# Side-chain changes in a minibinder against a Porphyromonas levii response regulator

The surface this binder covered was a largely hydrophobic helix, its flanking loops and a neighbouring strand, with charged side chains around the rim. It belonged to a response regulator from Porphyromonas levii, and the sequence used may represent a single domain of that protein.

Target sequence: MYRSIIIGNSFSKALMLKEKIMAMNTDLQRPEINKSTTQGDKLALLSGYDIAFIYLDGENAFGLLQQLPAERNFEVIFISEKFQLDYAIKALKLSVADYITTPIKNTDLEKAINKSIEIIKLKRHKKLPFYNNTKSLPPPTQNI

Starting binder, 73 residues: MISEEEREFFEVLLDHFRKGKVNQRIIIKADEAAKEKGKEISVKDLLKYIAKAFKEGIPNEEIIERLEKFLKQ

All structures and shifts in binding described here were computed, and none was checked by measurement.

In the starting model, the binder's first helix laid E5, E6, E8, F9, V12 and H16 along target residues L85 to K93. From its second helix, I26 touched target A91 and L92, while K29, A30 and A33 gathered around target F83. Binder R25 formed salt bridges with target D98 and D108.

Each mutant was built on the best design up to that point, called the working design, and compared with it. Residues below belong to the binder unless marked as the target's.

## A33Q

Benchmarked against the starting design, the A33Q mutant ranked higher for predicted binding. A33, in the second helix, had simply rested against target F83. Glutamine kept that contact and added a hydrogen bond to the same residue's backbone. Loops often leave backbone groups free for a partner, so the longer reach and polar tip of glutamine plausibly explained the gain. Elsewhere, R25 picked up target I100 and no longer sat near the like charge of target K111, while E6 lost target L85 and F9 lost target A88. A33Q was carried forward.

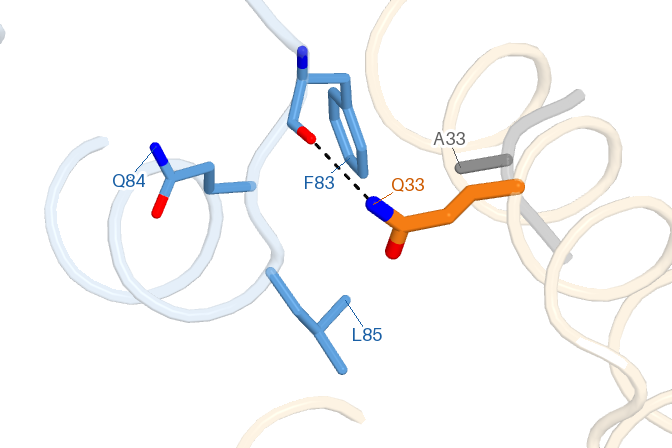
A33Q beside target F83, Q84 and L85, with the old side chain in gray, the new one in orange and target residues in blue. In every panel, a dashed line is a polar contact in that particular model; the description keeps to bonds found in a majority of the models.

## H16Q

The binder bearing H16Q was predicted to engage the target about as tightly as the working design did. H16, in the first helix, had leaned on target L92 and hydrogen-bonded to its backbone. Glutamine kept the packing without the bond, suggesting that this bond contributed little here. H16 stayed.

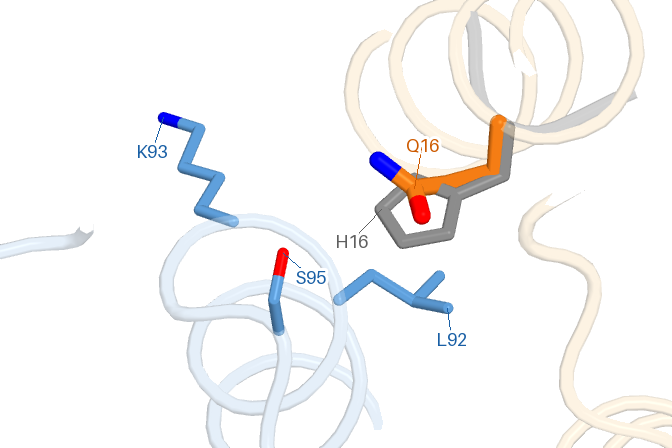
H16Q with target L92, K93 and S95.

## R66K

R66K likely disfavored complex formation, according to the prediction. This position lay in the fourth helix, where neither arginine nor lysine made lasting contact with the target. The contacts did not explain the loss, and R66 was retained.

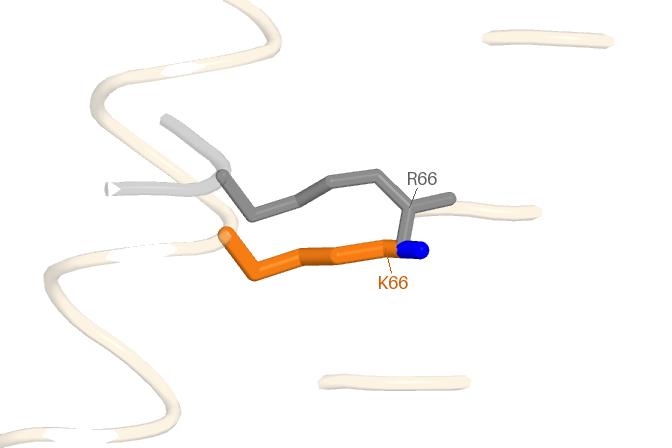
R66K, with no target residue near enough to be drawn.

## E5L, E8D and I26M

Taken together, E5L, E8D and I26M were a large predicted setback. E5 had touched target L85 and D86, E8 had lain against target I89 and formed a salt bridge with target K93, and I26 had contacted target L92 and Y99. The mutant could not be placed reliably, so its contacts were unknown. The shorter aspartate may have struggled to reach the lysine, or flexible methionine may have fitted less well than branched isoleucine, but no single change could be blamed. All were dropped.

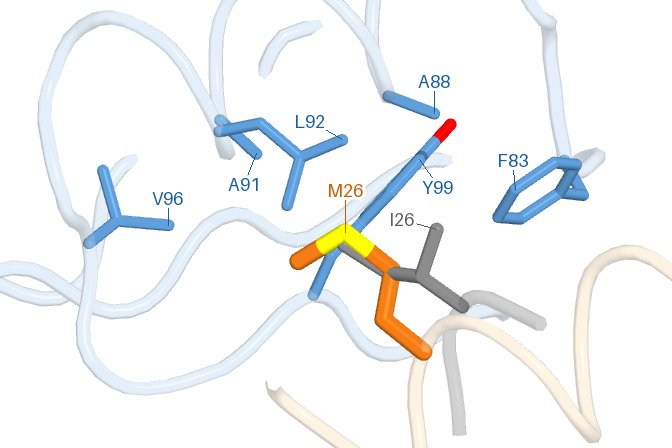
I26M among target F83, A88, A91, L92, V96 and Y99.

## V12D

The V12D mutant lost a great deal of predicted affinity. V12, in the first helix, had sat against target L92 and K93, and with aspartate there the model found no convincing binding arrangement. Although a lysine was nearby, the cost of stripping water from a carboxylate beside a leucine probably outweighed any attraction. The change was discarded.

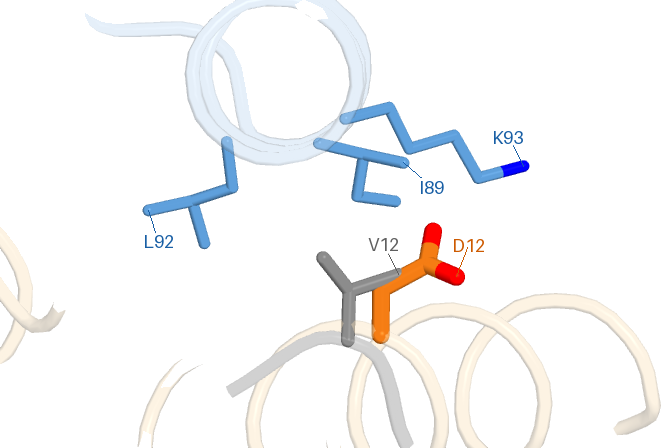
V12D laid onto the earlier design's pose, with target I89, L92 and K93.

## V12A

Set against the working design, the V12A mutant ranked higher for computed binding. Alanine kept the contact with target L92 and gave up the one with target K93. Meanwhile, F9 regained target A88, and L13 came into contact with target L92. A smaller side chain may have let the helix settle closer, and unlike aspartate it brought no charge to the hydrophobic patch. V12A joined A33Q in the working design.

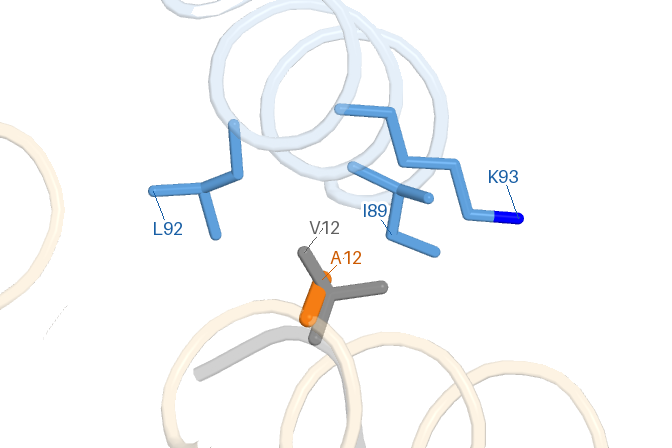
V12A with target I89, L92 and K93.

## H16G, Q33A and I63V

With H16G, Q33A and I63V, the binder was expected to hold the target less tightly than the working design did. G16 lost both the packing and the backbone hydrogen bond at target L92. A33 still touched target F83 but could not bond to its backbone. Position 63, in the fourth helix, stayed out of the interface with either residue. A new hydrogen bond from K29 to target T101 apparently failed to compensate. The result fitted the earlier benefit of Q33, although glycine could also have weakened the first helix. None of these changes was kept.

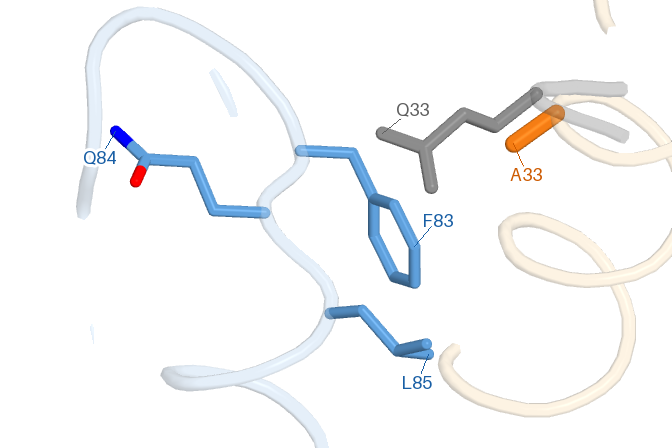
Q33A with target F83, Q84 and L85.

## A30Y

A30Y was predicted to disfavor complex formation strongly. The methyl group of A30, in the second helix, had lain directly against target F83, and the tyrosine mutant gave no dependable model of the complex. Aromatic rings can pack well together, but only if there is room, and this spot probably had too little. A30 remained.

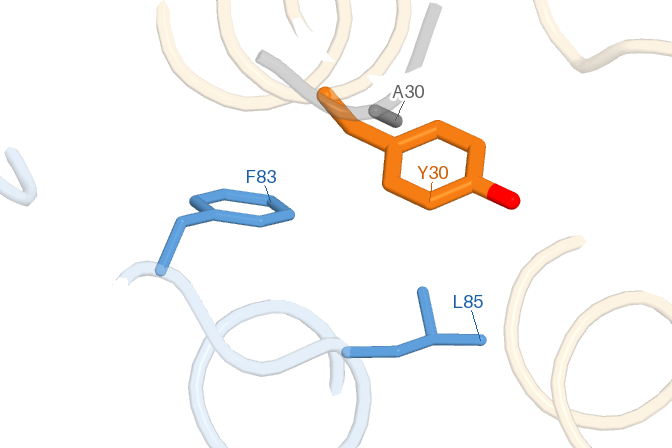
A30Y with target F83 and L85.

## F9P

The computed verdict on F9P was a major setback. F9 had nestled among target L85, A88, I89 and L92, in the middle of the hydrophobic face. With proline, the binder's position became uncertain. Proline removes both the ring and a backbone NH used in helical hydrogen bonding, so packing and helix shape may each have suffered. F9 was kept.

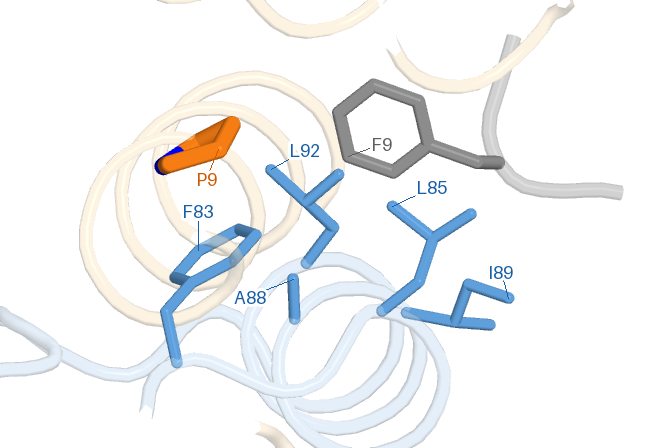
F9P laid onto the earlier design's pose, with target F83, L85, A88, I89 and L92.

## E5F, E8Y and H16F

The mutant combining E5F, E8Y and H16F fell sharply in predicted affinity. E5 had touched target L85, E8 had paired with target K93, and H16 had bonded to the backbone of target L92. No trustworthy complex emerged to show the new contacts. Tyrosine cannot replace that salt bridge, nor phenylalanine that hydrogen bond, so lost polar interactions and added bulk were both possible causes. The working design was unchanged.

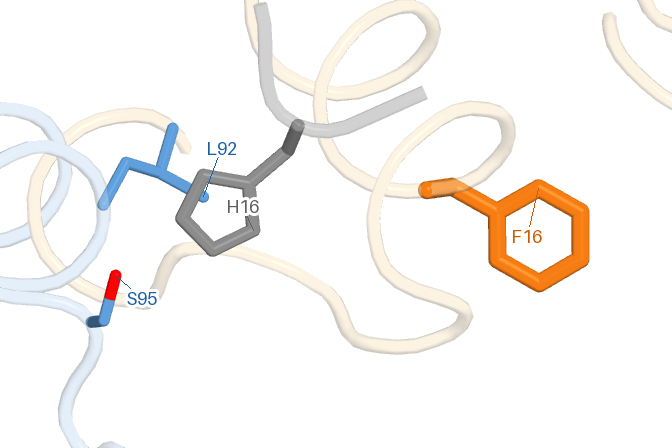
H16F laid onto the earlier design's pose, with target L92 and S95.

## A30L

Compared with the working design, the A30L mutant ranked far lower for predicted binding. Alanine had fitted against target F83, whereas leucine left the binder without a well-defined placement. Leucine is chemically a good partner for phenylalanine, so size seemed the likelier problem in this sequence, as it had with tyrosine. The change was not adopted.

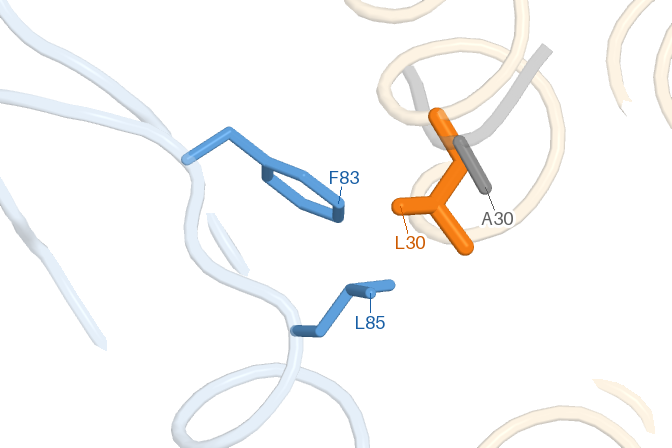
A30L with target F83 and L85.

## F9W, A12V and K29L

The binder carrying F9W, A12V and K29L was modelled as engaging the target far less tightly than the working design. Beforehand, F9 had occupied the patch between target L85 and L92, A12 had touched target L92, and K29 had lain on target F83. The mutant's contacts could not be established. Valine had been workable at position 12 before, though less favorable than alanine, so that reversal seemed unlikely to explain everything. Enlarging positions 9 and 12 together may have crowded the helix face, but K29L could also have contributed. All were set aside.

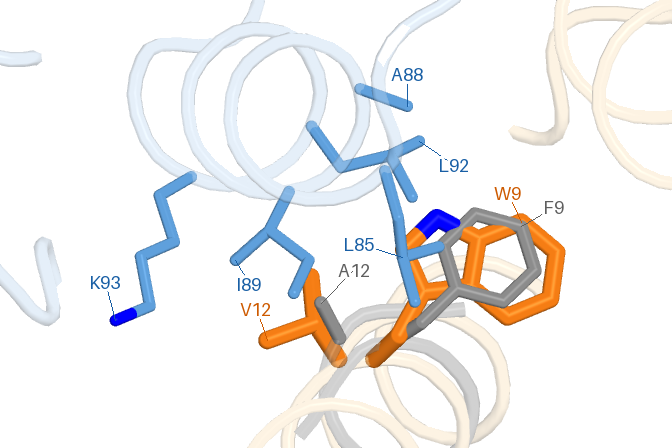
F9W and A12V with target L85, A88, I89, L92 and K93.

## E5Q

E5Q likely left complex formation about unaffected, going by the prediction. Glutamine preserved the contact with target L85 and removed a negative charge near target D86. Elsewhere, R25 lost a hydrogen bond to the backbone of target D108. Either the repulsion had been mild or the effects roughly cancelled. The working design kept E5.

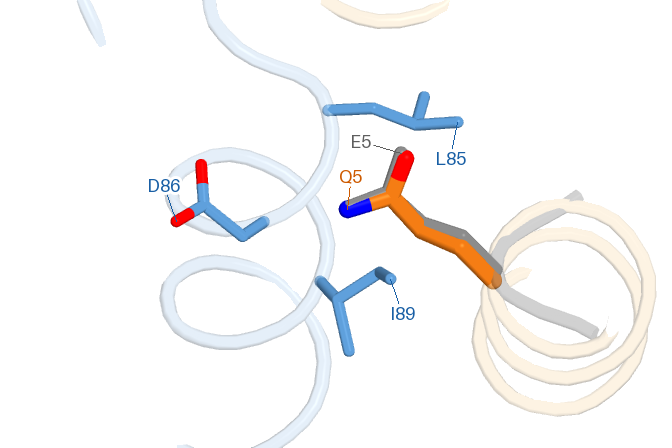
E5Q with target L85, D86 and I89.

## F9D, H16F and A30G

In sum, F9D, H16F and A30G amounted to a severe predicted setback. The original residues had contacted the target's hydrophobic helix face, its L92 backbone and its F83, respectively, and the mutant had no credible docked structure. Putting a charge where F9 had met target L85, A88, I89 and L92 was an obvious suspect. However, H16F also removed a hydrogen-bonding group and A30G removed a packing methyl, so the causes could not be separated. Nothing was carried forward.

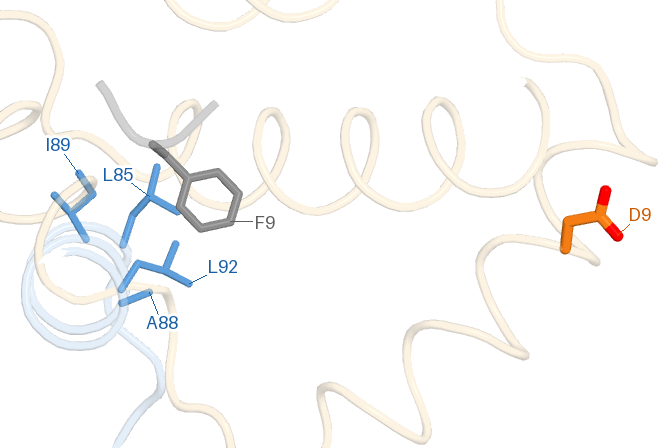
F9D laid onto the earlier design's pose, with target L85, A88, I89 and L92.

## F9N, L13V and H16L

The F9N, L13V and H16L mutant suffered a large loss of computed affinity. F9, L13 and H16 had all converged on target L92, and where their replacements sat could not be determined with confidence. Asparagine is smaller and more polar than phenylalanine, valine is shorter than leucine, and a leucine side chain cannot hydrogen-bond. Together they probably disrupted the fit around target L92. These changes were dropped.

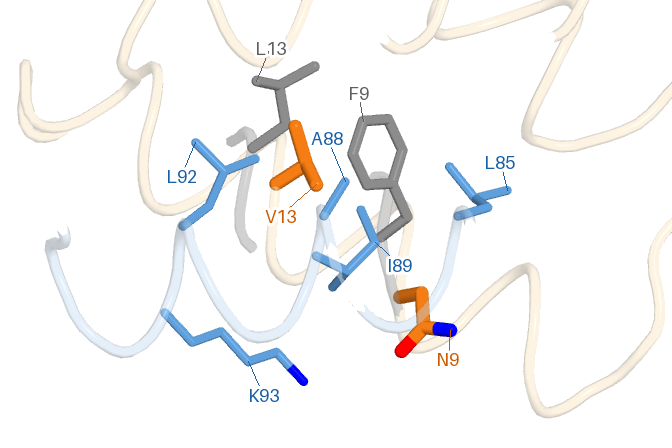
F9N and L13V with target L85, A88, I89, L92 and K93.

## E5Q, H16Q and N23H

Benchmarked against the working design, the mutant with E5Q, H16Q and N23H ranked higher for predicted binding. Q5 stayed on target L85 without placing a like charge near target D86. Q16 retained the packing and backbone hydrogen bond at target L92, and it also touched and hydrogen-bonded to target S95. In the binder's loop, N23 had only grazed target V96 through Y99 and target K115, whereas H23 settled against target L92. Next door, V22 gained a backbone hydrogen bond with target K115.

E5Q and H16Q had each been roughly neutral alone, which made N23H a tempting explanation. But N23H was never tried by itself, and Q16 made different contacts here than in the earlier V12 background, so the credit belonged to the combination. All three changes entered the working design.

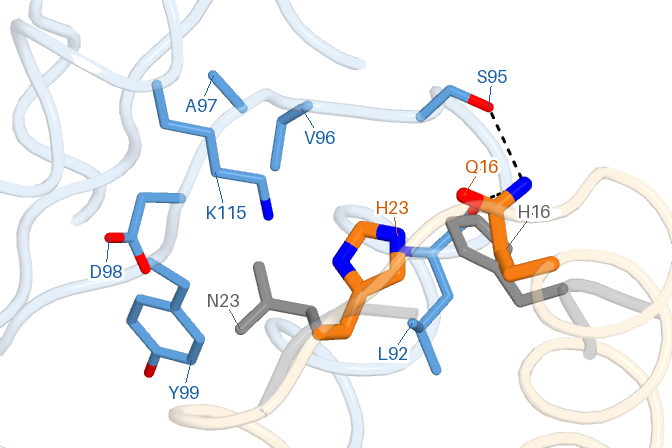
H16Q and N23H with target L92, S95, V96, A97, D98, Y99 and K115.

## Q5M, V22I and A30L

Q5M, V22I and A30L together likely disfavored complex formation, as modelled. M5 extended its contacts from target L85 to target D86 and I89, and I22 preserved the backbone hydrogen bond with target K115. L30 reached target L85 as well as F83. I26 gained contact with target F83, while Q33 stopped packing against it.

Leucine at position 30 could therefore be accommodated in this background, but the extra contacts brought no predicted benefit. It may have disturbed the fit around target F83, although the other changes could have played a part. None was retained.

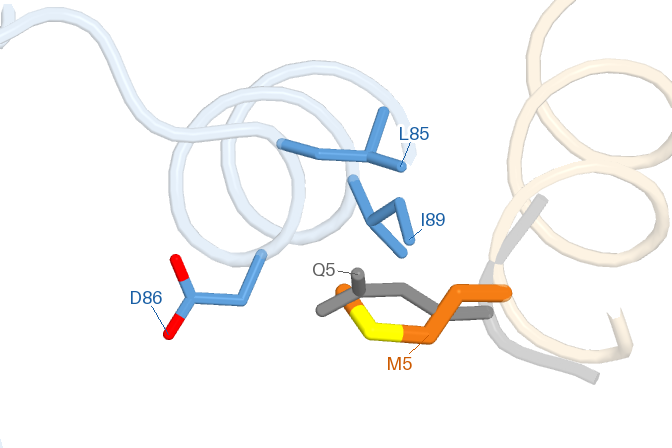
Q5M with target L85, D86 and I89.

## The final design

The best design overall carried E5Q, V12A, H16Q, N23H and A33Q, and it ranked far above the start for predicted binding. Its interface was modelled with confidence.

Final sequence: MISEQEREFFEALLDQFRKGKVHQRIIIKADEQAKEKGKEISVKDLLKYIAKAFKEGIPNEEIIERLEKFLKQ

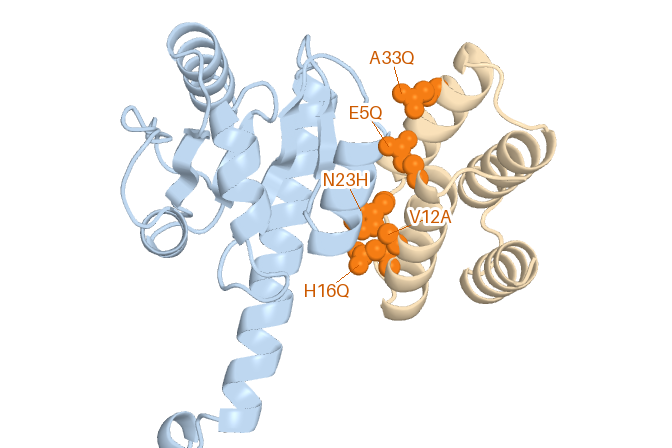
The whole final complex, with the target in pale blue, the binder in pale orange and the side chains that differ from the start as orange spheres.

## What this target wanted from a binder

The predictions favored a close hydrophobic fit on the target helix. F9 covered target L85, A88, I89 and L92, with A12, L13, H23 and I26 also gathered around target L92. At position 12, small and nonpolar did best: alanine beat valine, and aspartate fared far worse. Alanine was also preferred at position 30, against target F83.

Around that core, the favored design used polar side chains long enough to reach their partners. Q33 bonded to the backbone of target F83, and Q16 to target S95 and the backbone of target L92. Position 5 accepted glutamate or glutamine. E8 paired with target K93, and R25 with target D98 and D108, although neither was tested in isolation.

The predictions argued against a negative charge at position 12, bulky residues at position 30, and aromatics at positions 5, 8 and 16 together. Every mutant that replaced F9 fared far worse, though only proline was tried alone. Even the conservative R66K, away from the interface, lowered predicted binding, so the predictions favored keeping that arginine too.